We're looking at a MoaD/ThiS family protein, the target, and a nanobody that is meant to bind it.

Target sequence: MSNVSVKVLLFATFRKKYGSKELTIECDGTLKGLIESASRILGGEFYSDVYNSERGMVRDDLIFTVNGRNIKDLKGDIELKDGDVVAIFPPLAGGINSSKLIEV
Starting nanobody, numbered sequentially along the chain: QVQLVESGGGLVQAGGSLRLSCAASGSIHVILESGWYRQAPGKQRELVATIDMVGFIDYADSVKGRFTISRDNAKNTVYLQMNSLKPEDTAVYYCRHEALGRRSVTDYWGQGTQVTVSS

Everything you'll hear, the structures and the verdicts alike, comes from computed predictions of the interface; nobody has measured an affinity here.

The first mutant carries L32K and D52M. In the baseline, which for now is the starting design, the binder's Leu32 in CDR1 rests against the target's Phe11. Asp52 in CDR2 hydrogen-bonds through its side chain to the backbone of Ala12 and also lies against Phe89. The effect of the pair is predicted to be strongly unfavorable for binding, so the baseline stays. The model can't settle on a placement for either new residue. A likely reason is polarity: lysine puts a charge where a greasy side chain met Phe11, and methionine can't replace aspartate's hydrogen bond.

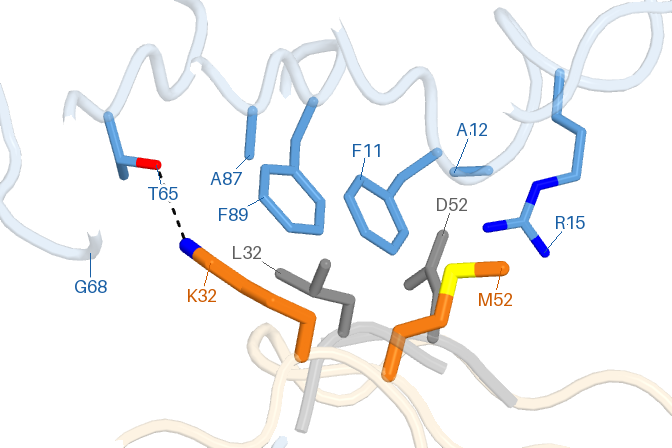
Mutations L32K and D52M near target residues Phe11, Ala12 and Phe89, with the old side chains gray, the new ones orange and the target's residues blue. In every panel, a dashed line is a polar contact in that particular model; the text counts only contacts that most of the models share.

Next, D52E together with V54T. Asp52 makes the contacts we just saw, and Val54, also in CDR2, sits against the target's Ile63, Phe89 and Leu92. With both mutations introduced, the predicted interaction between binder and target weakens, and the baseline stays. Glu52 keeps the hydrogen bond to the Ala12 backbone and touches Phe11, but it gives up Phe89. Thr54 holds Ile63 and Phe89, trades Leu92 for Ser98, and is more polar than valine. My guess is that glutamate's extra length shifts the contacts, though the pair doesn't tell us which mutation costs more.

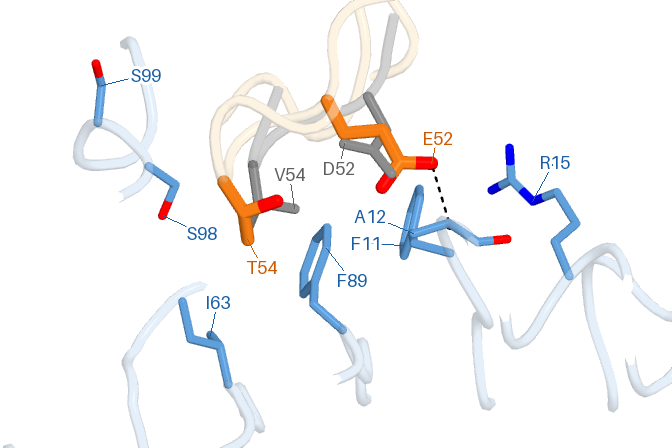
Mutations D52E and V54T, drawn with target residues Phe11, Ala12, Ile63 and Phe89.

The third mutant has F56D in CDR2 and S104D in CDR3. Phe56 covers the target's Ala12, Thr13 and Lys16, while Ser104 only grazes Lys7 and Val85. The model suggests that this pair leaves affinity far lower than before, so we keep the baseline. Neither aspartate gets a reliable position. The plausible culprit is position 56, where a broad aromatic ring gives way to a small charged group that can't cover the same surface.

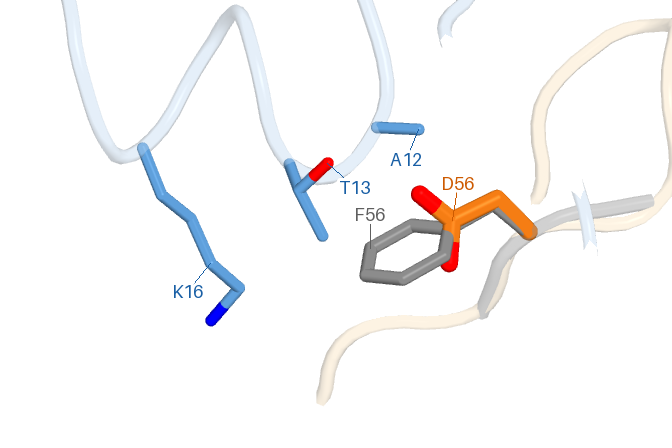
Mutation F56D, laid onto the earlier design's pose, beside target residues Ala12, Thr13 and Lys16.

Now I31F with V54F. Ile31, in CDR1, has no steady contact with the target in this baseline. Val54 is in its usual place against Ile63, Phe89 and Leu92. Carrying both phenylalanines, the binder is predicted to be badly impaired relative to the baseline, which therefore stands. Again there is no dependable pose to read. Phenylalanine is much larger than valine, so crowding at position 54 is a reasonable inference, but I31F could contribute too.

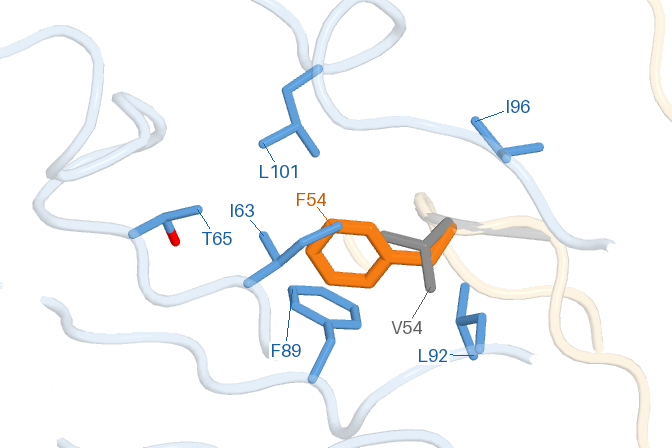
Mutation V54F, laid onto the earlier design's pose, with target residues Ile63, Phe89 and Leu92.

Over to CDR3, with L100Q and S104D. Leu100 rests on the target's Asn67 and Val85, and Ser104 is the same light contact with Lys7 and Val85. With these in the sequence, affinity is expected to be about the same, and the baseline is kept. Gln100 holds Asn67 and Val85 and adds Gly68; Asp104 just brushes Val85. Elsewhere, the binder's Glu98 forms a salt bridge with the target's Lys21, and Arg103 hydrogen-bonds to the backbone of Asp82, but Arg96 comes near Lys21, positive beside positive. Perhaps these gains and costs roughly cancel.

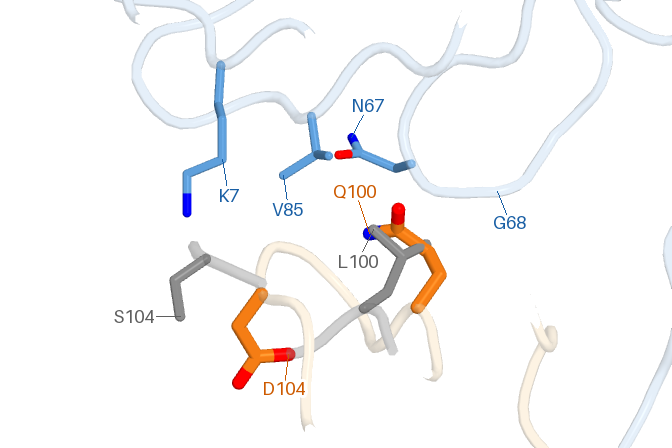
Mutations L100Q and S104D near target residues Lys7, Asn67, Gly68 and Val85.

The next mutant pairs L32I with G55I. Leu32 sits on Phe11, and Gly55, in CDR2, makes only slight contact with the target's Ile96. The predicted effect is again strongly unfavorable for binding, and the baseline stays. No trustworthy placement comes out for either isoleucine. L32I keeps the side chain greasy and changes only its shape, whereas G55I adds bulk where there was no side chain at all. That makes G55I the easier suspect, but the contacts don't settle it.

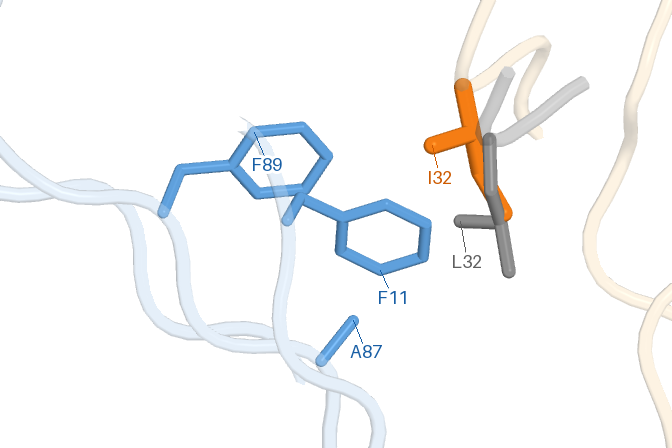
Mutation L32I, shown with target residues Phe11, Ala87 and Phe89.

Here we have I31L and D52N. Ile31 has no steady partner, and Asp52 still bonds to the Ala12 backbone and lies on Phe89. Once both are introduced, the interaction is predicted to weaken severely, so the baseline doesn't move. The model offers no confident position for either residue. Asparagine is close to aspartate in size but has no negative charge, and that may matter. Still, the contacts don't explain so large a drop.

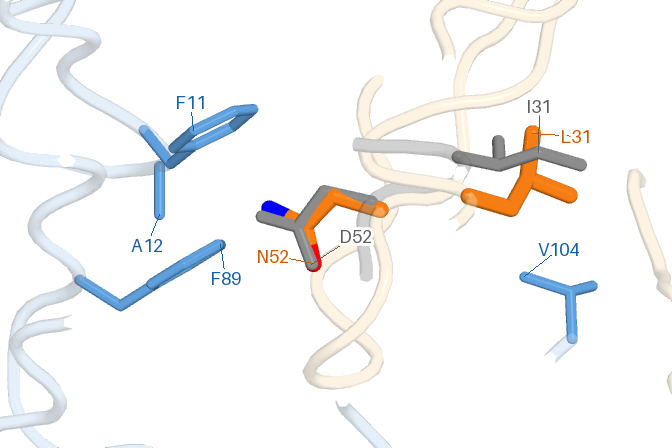
Mutations I31L and D52N, with target residues Phe11, Ala12, Phe89 and Val104.

Back to position 56, with F56R, plus V105L in CDR3. Phe56 covers Ala12, Thr13 and Lys16; Val105 touches the target's Leu9. The model suggests that affinity ends up far lower than before, and the baseline is retained. The new side chains have no settled pose. Arginine loses the aromatic ring and brings a positive charge towards Lys16, which is already positive, so repulsion is a fair guess. V105L is along for the ride, so it can't be cleared.

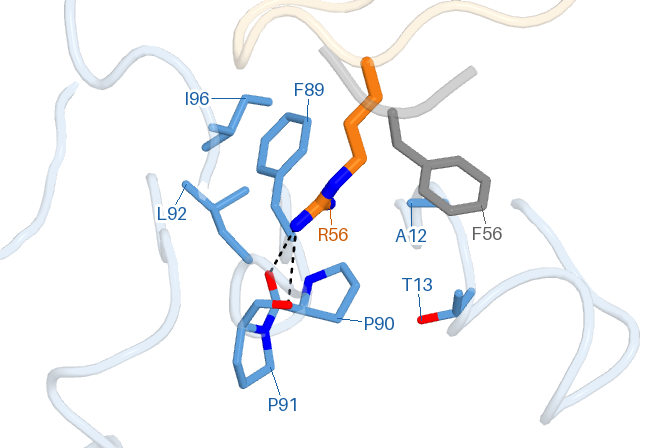
Mutation F56R near target residues Ala12, Thr13, Phe89 and Leu92.

The next mutant combines I28S in CDR1 with M53L in CDR2. Ile28 has no steady contact, and Met53 sits against Phe89. Carrying both, the binder is predicted to be improved in binding relative to the baseline, so this mutant becomes the new baseline. Ser28 now lightly touches the target's Glu103 and Val104, Leu53 keeps Phe89, and Arg103 gains a hydrogen bond to the Asp82 backbone. Leucine preserves the greasy contact, which fits the result, but we can't divide the credit.

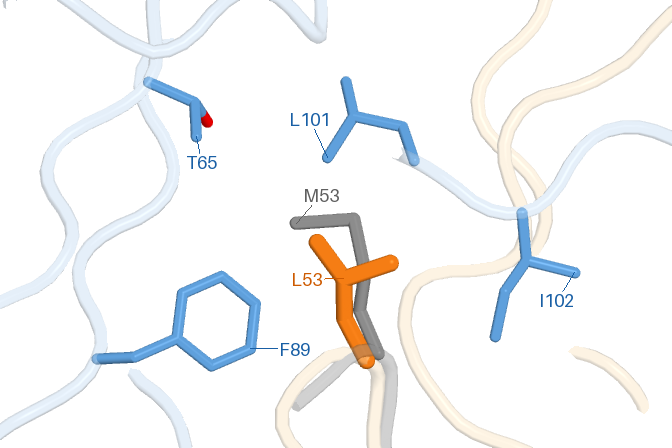
Mutation M53L beside target residues Thr65, Phe89, Leu101 and Ile102.

On that baseline we try F56Y and L100V. Phe56 now reaches Leu92 as well as Ala12, Thr13 and Lys16, and Leu100 is on Asn67 and Val85. With these mutations in place, affinity is expected to be higher, and the pair is carried forward. Tyr56 keeps all its contacts but Leu92, and Val100 keeps both of its own. Leu32 picks up Ala87 and Phe89, while Glu98 loses Phe11 and its salt bridge with Arg15. Tyrosine retains the ring and adds a polar hydroxyl, which may suit this mixed surface.

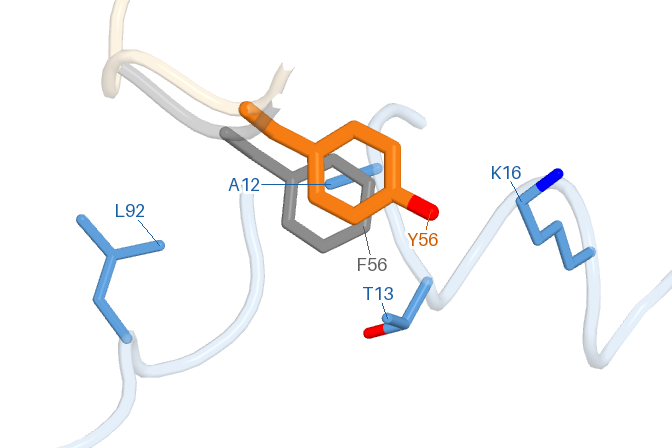
Mutation F56Y with target residues Ala12, Thr13, Lys16 and Leu92.

Now Y56T with R103H. Tyr56 covers Ala12, Thr13 and Lys16. Arg103, in CDR3, lies along the target's Lys81, Gly83 and Asp84 and forms a salt bridge with Asp84. The predicted effect is strongly unfavorable for binding, and the baseline stays. Thr56 reaches only Ala12, His103 reaches only Gly83, and Ile31 loses Ile102. The likely reason is plain loss of surface and of a charge pair, with both mutations implicated.

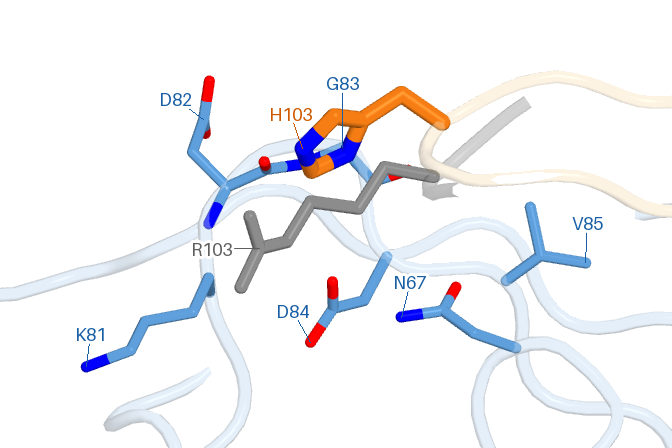
Mutation R103H near target residues Lys81, Gly83 and Asp84.

Next come E33R in CDR1 and Y56F. Glu33 forms a salt bridge with the target's Arg15, and Tyr56 is where we left it. With both introduced, the predicted interaction weakens, so the baseline is unchanged. Arg33 touches Phe11 and Arg15, and Phe56 keeps Ala12 and Thr13 but not Lys16. Glu98 takes up a salt bridge with Arg15, apparently not enough to compensate. Arginine against arginine is positive against positive, a likely part of the loss.

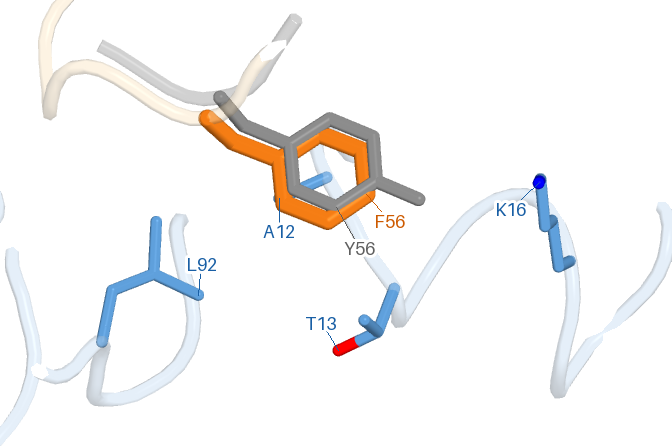
Mutation Y56F with target residues Ala12, Thr13, Lys16 and Leu92.

Then L53F with S104T. Leu53 sits on the target's Phe89 and Leu101; Ser104 barely meets Val85. The model suggests that affinity is lower than before, and we keep the baseline. Phe53 holds Phe89, swaps Leu101 for Ile63 and Ser98, and Thr104 changes nothing in its own contact. Meanwhile Val30 loses Leu101, Leu32 loses Phe89 and Arg103 loses Lys81. The bulkier ring at 53 may be disturbing its neighbors.

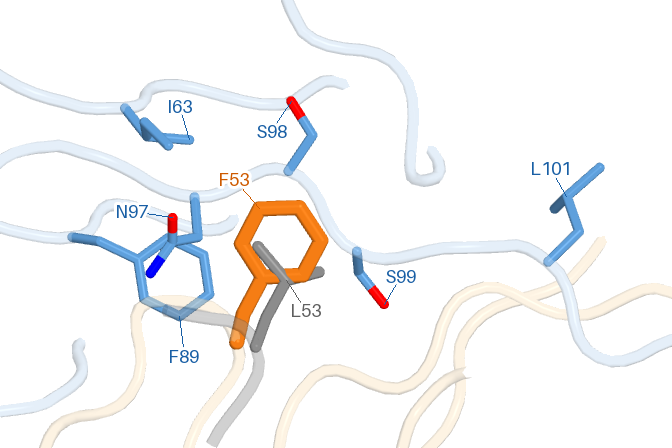
Mutation L53F beside target residues Ile63, Phe89, Ser98 and Leu101.

This mutant carries V30T in CDR1 and V54T, now without D52E. Val30 rests on the target's Gly68 and Leu101, and Val54 on Ile63, Phe89 and Leu92. Carrying both, the binder is predicted to be improved over the baseline, and it takes over that role. Thr30 keeps its contacts and adds a side-chain hydrogen bond to the Gly68 backbone. Thr54 keeps Phe89 and Leu92 but drops Ile63, and Tyr56 lets go of Lys16. The new hydrogen bond is the most visible gain, though V54T may also help.

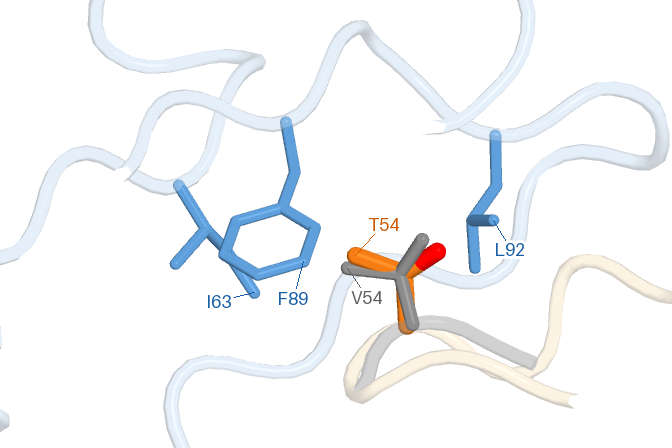
Mutation V54T with target residues Ile63, Phe89 and Leu92.

Now Y56S and, in CDR3, G101P. Tyr56 sits on Ala12 and Thr13, and Gly101 lightly touches Asn67. With these in the sequence, affinity is expected to be lower, so the baseline holds. Ser56 makes only faint contact with Ala12 and Leu92, and Pro101 has no steady contact. Leu53 loses Ile63, and Arg103 loses Gly83 and Asp84. Serine is simply too small to replace the ring's surface, which probably accounts for some of the drop.

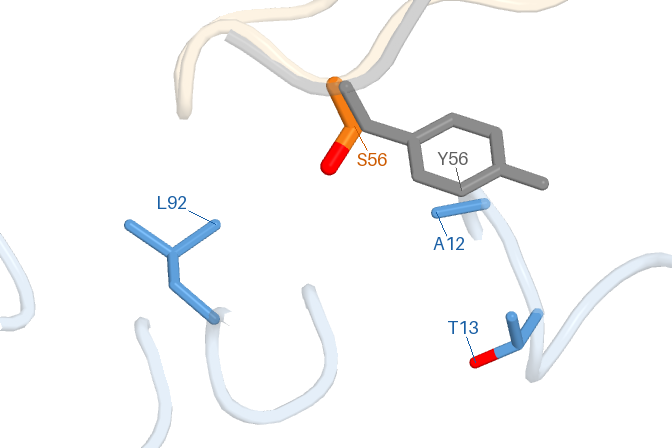
Mutation Y56S near target residues Ala12, Thr13 and Leu92.

And E98L with G101R, both in CDR3. Glu98 has only marginal contact with Phe11, Arg15 and Lys21, and Gly101 the same with Asn67. The effect is predicted to be favorable for binding, and the pair is carried forward. Leu98 settles on Phe11, while Arg101 finds no steady partner. Thr54 regains Ile63, Tyr56 regains Leu92, and Asn76 in the framework meets Val104, though Val105 loses Leu9. A greasy side chain suits Phe11 better than a charged one, which is a sensible reading for Leu98.

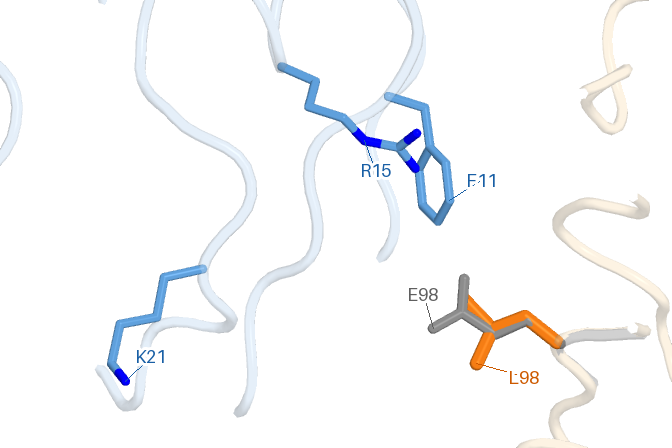
Mutation E98L with target residues Phe11, Arg15 and Lys21.

That last mutant is the best design overall, predicted to be far better than the start. It carries I28S, V30T, M53L, V54T, F56Y, E98L, L100V and G101R.

Final nanobody: QVQLVESGGGLVQAGGSLRLSCAASGSSHTILESGWYRQAPGKQRELVATIDLTGYIDYADSVKGRFTISRDNAKNTVYLQMNSLKPEDTAVYYCRHLAVRRRSVTDYWGQGTQVTVSS

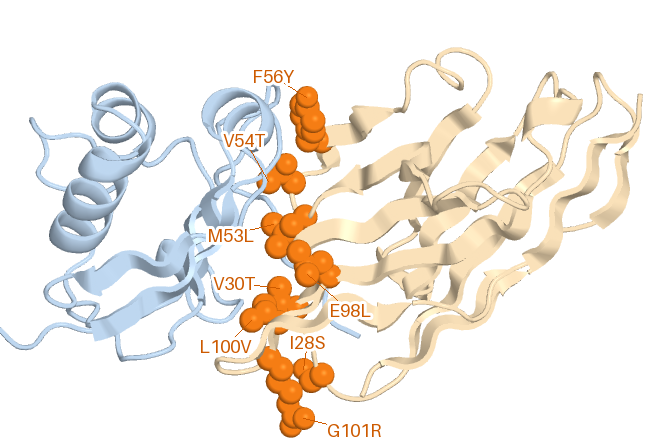
The whole final complex, with the target pale blue, the binder pale orange and the side chains that differ from the start as orange spheres.

So what does this target want from a binder, as far as the predictions go? They favor greasy side chains over the patch around Phe11 and Phe89: leucine at 32, 53 and 98. At 53, phenylalanine comes out worse, though alongside S104T. Position 54 favors something compact. Threonine appears in one losing pair and one winning pair, while phenylalanine appears in a heavy loss.

Position 56 wants an aromatic ring, over Ala12 and Thr13. Aspartate, arginine, threonine and serine all sit in losing pairs there, and tyrosine arrives in a winning one. Position 52 favors keeping aspartate: methionine, glutamate and asparagine all lose, always with a partner mutation. Position 100 is more forgiving, since leucine, glutamine and valine all keep Asn67 and Val85.

Charge belongs where it has a partner. Glu33 pairs with Arg15, Asp58 with Lys16, and Arg103 with Asp84. Thr30 hydrogen-bonds to the Gly68 backbone, and the binder's own backbone at His29 and Ile31 bonds to that of Val104 and Ile102.

What the predictions advise against is positive charge facing Arg15 or Lys16, small or charged residues at 56, and large ones at 54. Nearly every lesson comes from paired mutations, so treat each as a strong hint to test one change at a time.